The target was S-adenosylmethionine decarboxylase from Bacteria candidate phyla.

Target sequence: MKITTVSFLFSEGEHDLLNDKQAVHDLLHDIVKVANLTPLDYSVHAFEPQGLSATLILSESHIALHTWPEDGTGYVLLSSCMQPDENFIPAASDLIQKAFRASVNTAKELV

Starting nanobody binder (both chains numbered sequentially): QVQLVESGGGLVQAGGSLRLSCAASGFTSSDYNAYWYRQAPGKEREWVAAIYTFSSSTRYADSVKGRFTISRDNAKNTVYLQMNSLKPEDTAVYYCNVLDFTGPYGFDDYWGQGTQVTVSA

Backbone model:
Amino acid sequence: MKITTVSFLFSEGEHDLLNDKQAVHDLLHDIVKVANLTPLDYSVHAFEPQGLSATLILSESHIALHTWPEDGTGYVLLSSCMQPDENFIPAASDLIQKAFRASVNTAKELV
Amino acid sequence: QVQLVESGGGLVQAGGSLRLSCAASGFTSSDYNAYWYRQAPGKEREWVAAIYTFSSSTRYADSVKGRFTISRDNAKNTVYLQMNSLKPEDTAVYYCNVLDFTGPYGFDDYWGQGTQVTVSA
């Protein structure tokens, strides 16, 4: 069995969206739905003066996100025992771009 | 096959209101995100509003916040955009976009053909 980690780096995101807890919550659930994984527990922390860090625990893994609204940047990391198919990275990248009105600059599988 | 048809566009005076509809046919899921985009002549298509299936939350571009409202009626498979306090800057072709999470590849991305909104000074 292989553990696969997929990393998404994004930029040019809108400040208020990158600092919006509901936008982050919805995005992580959307990505997990595309991955066909089961969400269990969600946690988010808001930094002063800005920026969010969030995790969503899944039945088989987890997904994490961090944003830097001051720079318009952030990342998403999904670790899973599932192998991503050829459509996952483009689909998840599109979701990130729609959620934050951002550009995904790097999206790659690490393993 | 899924088709999205926008309607409700037209010519309206500044300060007026219009309600756009995006009717889906061949679409049987309630598990979808819906979006409105617009494109003015000579400009790139820009995002206007979104409604999310998981939370039912809505989000808006700063240029329309407080004036536009996105909603949906799952019984009619229809997404709406209520546009109030219209300005000449709102003149554009408005497009409906649906991300349906029940497709064979995890989600399907559908676009309508657009409806023209023209706001006169």
């Amino acid at each position: 069995m292989k553990i696969t980690t997929v990393s998404f780096l994004f930029s040019e995101g809108e400040h208020d969206l990158l600092n919006d807890k509901q936008a982050v919550h919805d995005l992580l659930h959307d990505i997990v739905k595309v991955a066909n994984l089961t969400p269990l527990d969600y946690s988010v922390h808001a930094f002063e003066p800005q920026g969010l860090s969030a995790t969503l625990i899944l039945s088989e893994s987890h997904i994490a996100l961090h944003t830097w609204p001051e720079d318009g940047t952030g990342y998403v990391l999904l670790s899973s025992c599932m192998q991503p198919d050829e459509n996952f990275i483009p689909a998840a990248s599109d979701l990130i771009q729609k959620a934050f009105r951002a550009s995904v600059n790097t999206a790659k599988e690490l393993v | 096959q899924v088709q999205l048809v926008e309607s409700g566009g037209g010519l309206v005076q500044a300060g007026g209101s219009l309600r756009l509809s995006c009717a889906a046919s061949g679409f049987t899921s309630s598990d979808y995100n819906a979006y409105w985009y617009r494109q003015a002549p000579g400009k790139e298509r820009e995002w206007v509003a979104a409604i999310y299936t998981f939370s039912s939350s809505t989000r808006y571009a700063d240029s329309v916040k407080g004036r536009f409202t996105i909603s949906r009626d799952n019984a009619k498979n229809t997404v709406y955009l209520q546009m109030n306090s219209l300005k000449p800057e709102d003149t554009a072709v408005y497009y409906c976009n649906v991300l349906d999470f029940t497709g064979p590849y995890g989600f399907d991305d559908y676009w309508g053909q657009g409806t023209q909104v023209t706001v006169s000074a």

All structures and outcomes described here were predicted by computation and assessed at the binding interface; none was measured.

In step 1, when the binder took on p.Asp31Asn/p.Gly106Ser/p.Phe107Pro, its predicted engagement with the target was greatly impaired. Asp31 in CDR1 had formed a salt bridge with target Lys33. In CDR3, Phe107 had rested against target Ala91, while Gly106 had no stable contact. The variant could not be placed reliably, and no single mutation could be blamed. The starting sequence remained the working design.

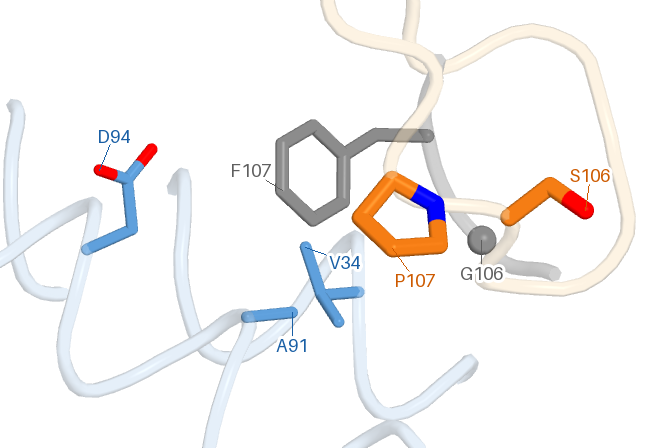
Binder p.Phe107Pro/p.Gly106Ser overlaid on the earlier pose near target Val34, Ala91 and Asp94, with old side chains gray, new ones orange and target residues blue. Each close-up shows one of several predicted models, with close polar atoms joined by dashes; a bond that most other predictions lack is treated as absent in the text.

With p.Phe107Asp installed in step 2, the nanobody was predicted to be a far inferior binder. No dependable pose emerged, and the mutation was dropped. It replaced the ring against target Ala91 with a carboxylate, probably a poor match for a nonpolar patch bordered by the acidic target Asp94.

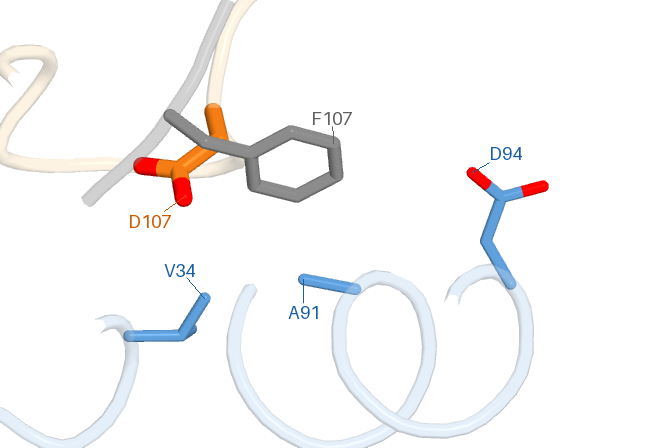
Binder p.Phe107Asp overlaid on the earlier pose near target Val34, Ala91 and Asp94.

Carrying p.Asp31Asn/p.Thr53Val in step 3, the binder was computed to bind much less readily. Asn31 removed the charge that had paired with target Lys33, and Val53 removed the hydroxyl from a CDR2 residue that only grazed the same lysine. The variant had no clear placement to separate these effects and was discarded.

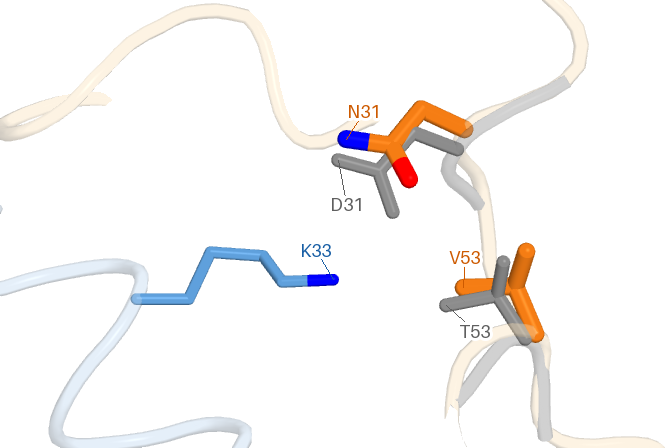
Binder p.Asp31Asn/p.Thr53Val overlaid on the earlier pose beside target Lys33.

When the binder took on p.Asn33Ile/p.Phe54Asn in step 4, its modelled engagement was severely weakened. Binder Asn33 in CDR1 had hydrogen-bonded to target Asp30, which an isoleucine side chain cannot do. Phe54 in CDR2 had lain against target His25 and His29, and asparagine offered less surface. Either loss might have explained the uncertain pose, and neither mutation was kept.

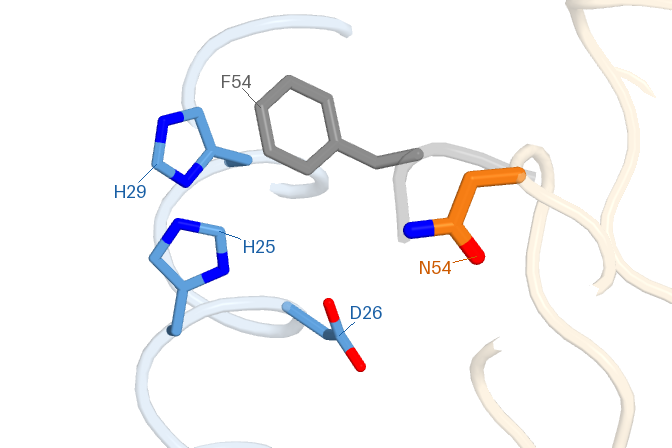
Binder p.Phe54Asn overlaid on the earlier pose near target His25, Asp26 and His29.

With p.Ser57Ile in place in step 5, the nanobody was expected to be a much poorer binder. Ser57 in CDR2 had touched target Gln22 and hydrogen-bonded to target Asp26. Isoleucine removed the donor and added branched, nonpolar bulk beside a carboxylate, a plausible reason why no convincing complex was found. Serine was retained.

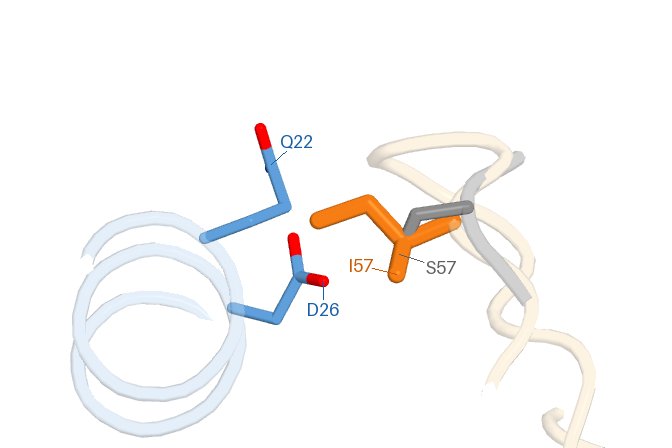
Binder p.Ser57Ile overlaid on the earlier pose near target Gln22 and Asp26.

Bearing p.Tyr105Ser in step 6, the binder was predicted to bind less readily. Tyr105 in CDR3 had no persistent target contact, so the contacts explained neither the decline nor the variant's doubtful placement. The ring may have supported the shape of the loop, and it stayed in the working design.

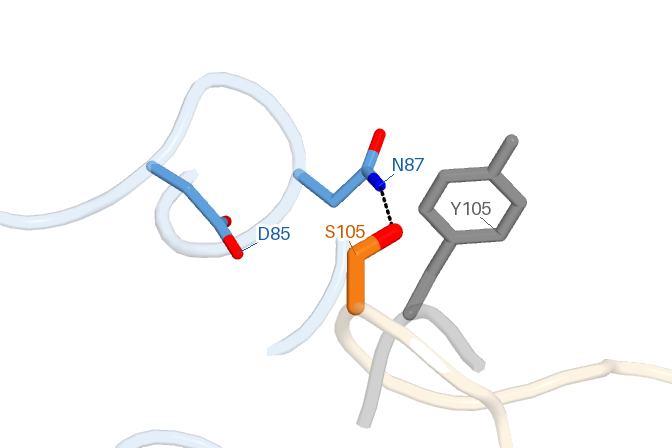
Binder p.Tyr105Ser with target Asp85 and Asn87.

When the binder took on p.Thr53Ile in step 7, its computed engagement was greatly impaired and its pose was left unresolved. The faint contact between Thr53 and target Lys33 hardly accounted for so large an effect. Since valine had also featured in a rejected variant, CDR2 may have relied on the threonine hydroxyl for its own structure. Thr53 was kept.

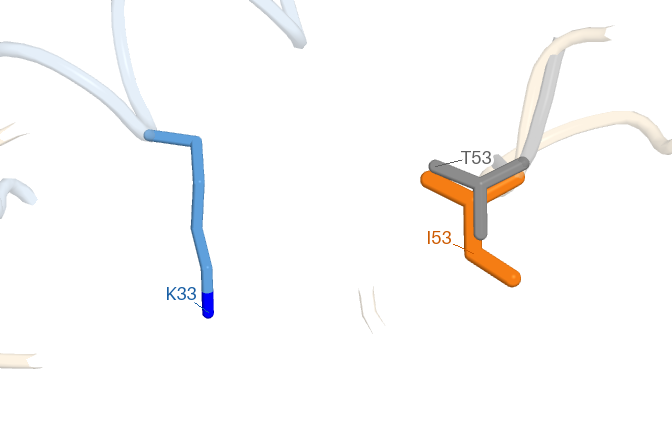
Binder p.Thr53Ile beside target Lys33.

With p.Tyr35Leu/p.Ser57Arg/p.Tyr105His installed in step 8, the nanobody was predicted to be a far inferior binder. Leu35 removed the CDR1 ring that had packed against target Lys98, and His105 altered a position without stable contacts. Arg57 could in principle have paired with target Asp26, but was much longer than the serine that had bonded there. No reliable pose was obtained, and all three mutations were discarded.

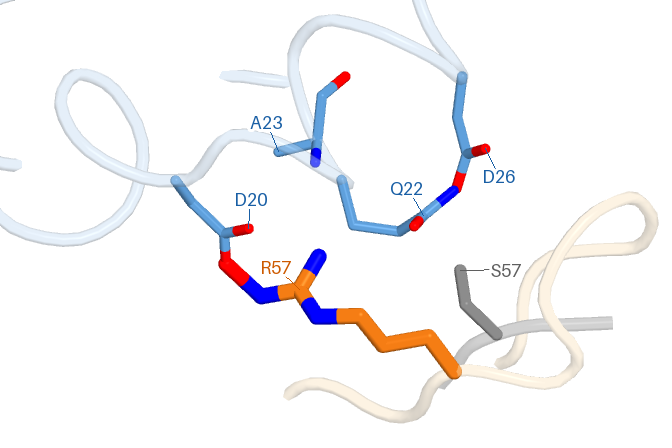
Binder p.Ser57Arg near target Asp20, Gln22, Ala23 and Asp26.

Carrying p.Asp31Asn/p.Phe54Glu/p.Phe107Val in step 9, the binder was computed to bind more readily. Asn31 only brushed target Lys33, but Glu54 took over the salt bridge, lying against that lysine where Phe54 had contacted target His25 and His29. Val107 packed against target Val34, a nonpolar match, whereas Phe107 had met target Ala91. In the framework, Glu46 gained a salt bridge and Trp47 a backbone hydrogen bond, both with target Arg101.

The gain could not be assigned to one mutation, although the replacement salt bridge might explain why Asn31 was tolerated here and appeared in weaker variants in steps 1 and 3. This variant became the working design.

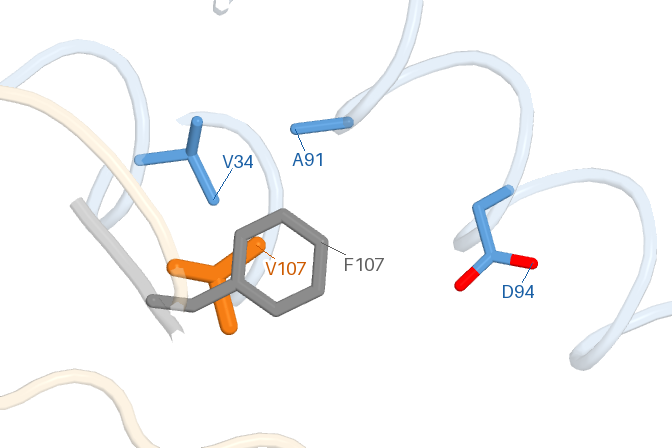
Binder p.Phe107Val near target Val34, Ala91 and Asp94.

When the binder took on p.Glu54Trp in step 10, its predicted engagement fell sharply. Tryptophan removed the salt bridge to target Lys33 and, with position 31 now neutral, left that lysine without either acidic partner. Its bulk may also have fitted poorly. The variant lacked a credible pose, and Glu54 was retained.

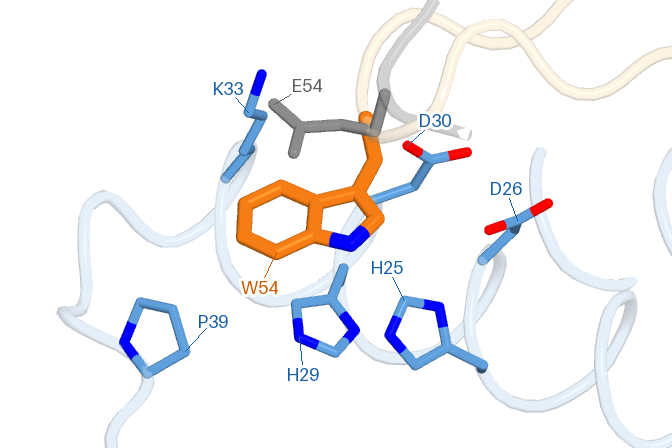
Binder p.Glu54Trp near target His25, Asp26, His29, Asp30, Lys33 and Pro39.

With p.Tyr35Ile/p.Ser55Gly installed in step 11, the nanobody was modelled as a much poorer binder. Ile35 lacked the flat ring that had lain against target Lys98, and Gly55 in CDR2 lacked the serine hydroxyl, putting a hydrogen bond to target Asp26 at risk. With no settled placement, the two effects could not be distinguished, and the pair was rejected.

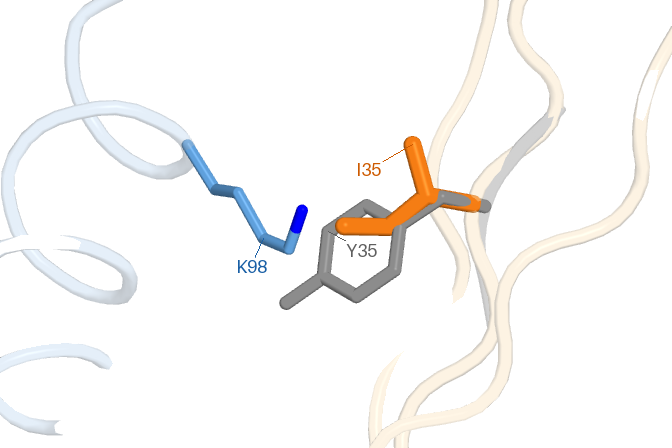
Binder p.Tyr35Ile overlaid on the earlier pose beside target Lys98.

Bearing p.Tyr35Lys/p.Glu54Ala in step 12, the binder was expected to bind far less readily. Lys35 put a positive charge where tyrosine had packed against target Lys98, and Ala54 removed the negative charge paired with target Lys33. Both changes probably suited these lysines poorly, though the model gave no trustworthy pose. The working design was unchanged.

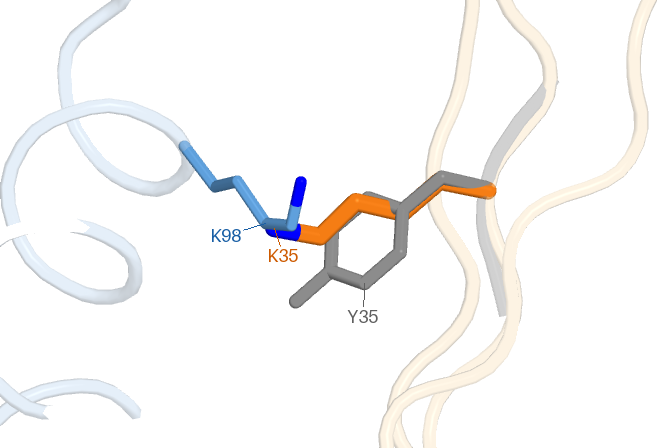
Binder p.Tyr35Lys overlaid on the earlier pose beside target Lys98.

When the binder took on p.Gly106Ser in step 13, its predicted engagement was enhanced. Gly106 had by then come into marginal contact with target Val34, whereas Ser106 had no lasting target contact, so no new interaction explained the gain. Serine may have restricted the flexibility of CDR3. The mutation, which had been part of the rejected combination in step 1, entered the working design.

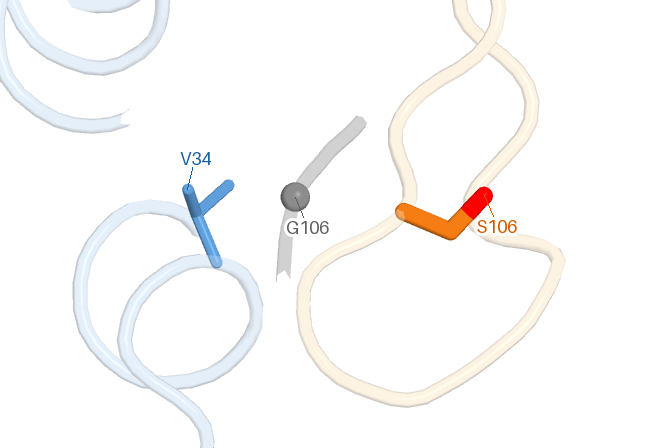
Binder p.Gly106Ser near target Val34.

With p.Tyr52Phe/p.Thr53Ser installed in step 14, the nanobody was predicted to be a far inferior binder. Tyr52 in CDR2 had packed against target Asp26, while Thr53 no longer made a consistent contact. The mutations removed only a hydroxyl and a methyl group, respectively, yet the pose became uncertain. Tyrosine's hydroxyl may have suited the acidic surface, or threonine's branching may have supported the loop. Both original residues were kept.

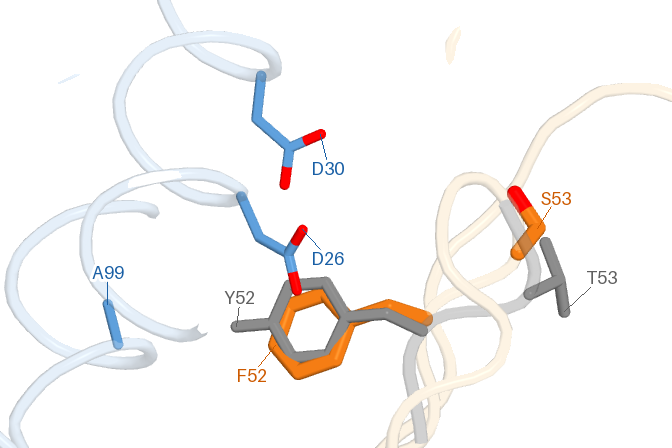
Binder p.Tyr52Phe/p.Thr53Ser near target Asp26, Asp30 and Ala99.

Carrying p.Arg59Met in step 15, the binder was computed to bind much less readily. Arg59 in CDR2 had lain against target Leu17 and Ala23 and formed a salt bridge with target Asp26. Methionine offered a long nonpolar chain but no charge, suggesting that packing alone was insufficient here. The variant could not be positioned with confidence and was dropped.

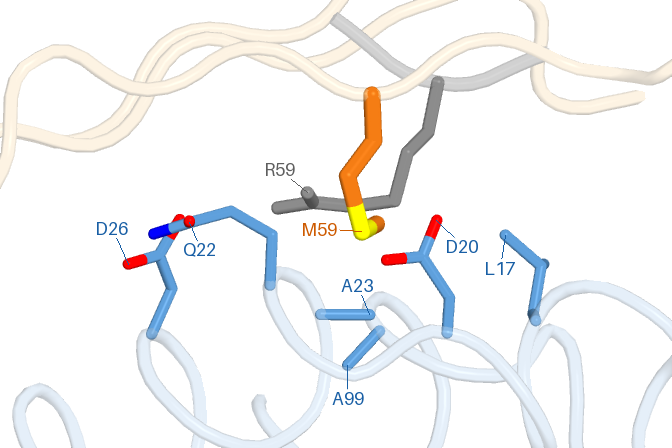
Binder p.Arg59Met near target Leu17, Asp20, Gln22, Ala23, Asp26 and Ala99.

When the binder took on p.Tyr52Asp/p.Glu54Leu/p.Arg59Phe in step 16, its modelled engagement was severely impaired. Leu54 and Phe59 could not sustain the salt bridges to target Lys33 and Asp26, respectively. Asp52 also replaced the ring against target Asp26 with a like charge. Any of these changes could have contributed to the loss of a defined pose, and none was carried forward.

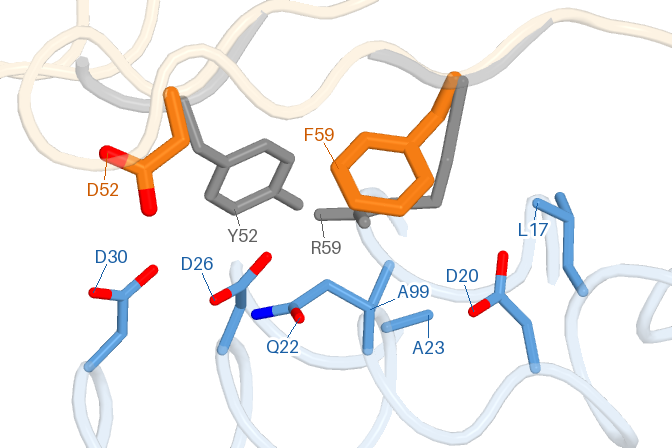
Binder p.Arg59Phe/p.Tyr52Asp overlaid on the earlier pose near target Leu17, Ala23, Asp26 and Asp30.

With p.Ser56Gly/p.Ser106Gly installed in step 17, the nanobody was predicted to be a superior binder and became the working design. Position 56 in CDR2 had no stable target contact before or after, and the restored Gly106 only grazed target Val34, so the contacts did not explain the gain. This variant differed from that of step 9 solely by Gly56, which pointed to a benefit from that residue, perhaps through an easier CDR2 turn. Whether Ser106 would have helped alongside Gly56 was not tested.

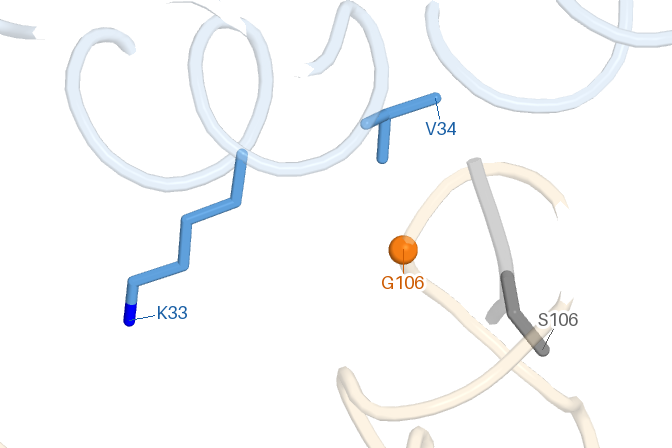
Binder p.Ser106Gly near target Lys33 and Val34.

Bearing p.Asn31Asp/p.Glu54Phe/p.Val107Ala in step 18, the binder was expected to bind far less readily. Asn31 had by then formed a hydrogen bond to target Lys33, alongside the salt bridge from Glu54. The mutations restored the starting residues at both positions and shortened the side chain against target Val34. Asp31 evidently did not compensate for the other changes, and the variant, whose placement was unreliable, was discarded.

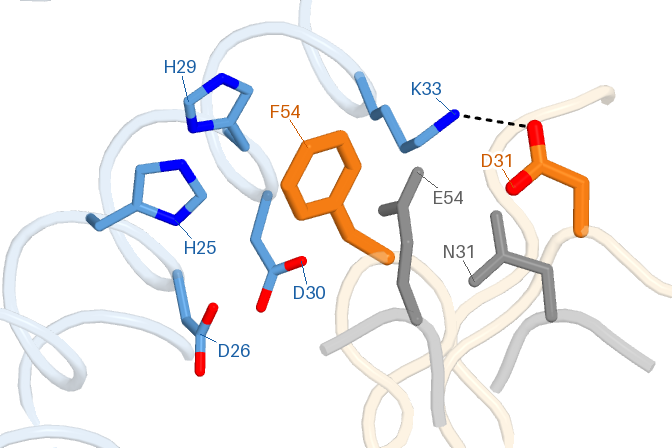
Binder p.Glu54Phe/p.Asn31Asp near target His25, Asp26, His29, Asp30 and Lys33.

When the binder took on p.Arg59Thr/p.Tyr105Asp in step 19, its predicted engagement was greatly impaired. Thr59 was uncharged and probably too short to replace arginine against target Leu17, Ala23 and Asp26. Tyr105 had lightly touched target Val34, Ala35 and Asp85, so aspartate introduced a charge near two nonpolar residues and another acid. No dependable pose was found, and the working design stood.

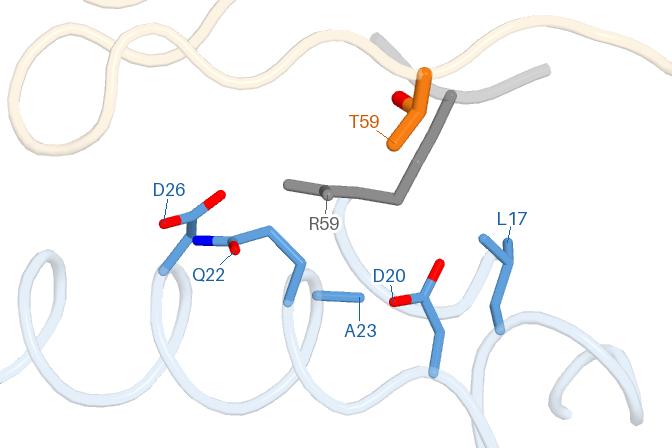
Binder p.Arg59Thr near target Leu17, Asp20, Gln22, Ala23 and Asp26.

The best design overall was that of step 17, which differed from the start by p.Asp31Asn/p.Phe54Glu/p.Ser56Gly/p.Phe107Val. It was predicted to bind far better than the starting nanobody, although its modelled interface was only moderately certain.

Final sequence: QVQLVESGGGLVQAGGSLRLSCAASGFTSSNYNAYWYRQAPGKEREWVAAIYTESGSTRYADSVKGRFTISRDNAKNTVYLQMNSLKPEDTAVYYCNVLDFTGPYGVDDYWGQGTQVTVSA

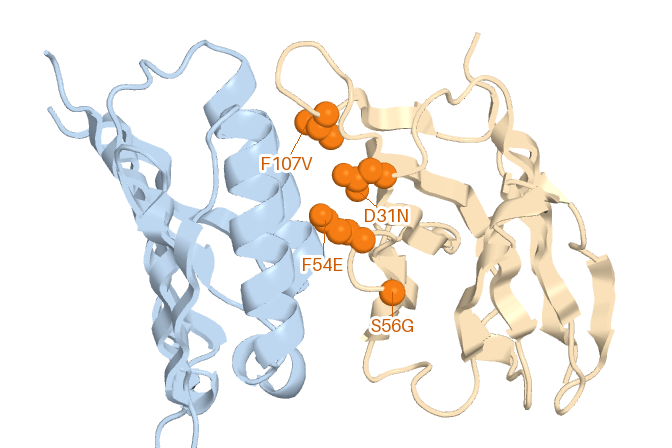
The whole final complex, with the target pale blue, the binder pale orange and side chains that differ from the start shown as orange spheres.

The predictions favored a binder that matched the charges along the target's helical surface. Target Asp26 was met by a positive charge from Arg59, a hydrogen bond from Ser55 and a ring from Tyr52, while target Asp30 bonded to binder Asn33. Target Lys33 was best served by acidic Glu54 together with neutral, polar Asn31. Nonpolar side chains covered target Val34, namely Val107 and binder Phe101, which also reached target Asp30, Lys33 and Leu95.

Target Lys98 was surrounded by binder Tyr35, Tyr37, Trp47 and Leu99, with hydrogen bonds from Tyr37 and Asn97. The framework also engaged target loops, pairing Glu46 with target Arg101 and Lys65 with target Asp16. Of the residues in these two groups, only Tyr35 was mutated, and always in combination.

The predictions disfavored removing the charge at binder position 59 or from Glu54, placing an acid at 107, and introducing isoleucine at 53 or 57. They favored Gly56 and retention of Thr53 and Tyr105 despite their sparse contacts. Like charges remained between binder Asp62 and target Glu14 and Asp16, and between binder Asp109 and target Asp94; the effect of relieving them was not tested.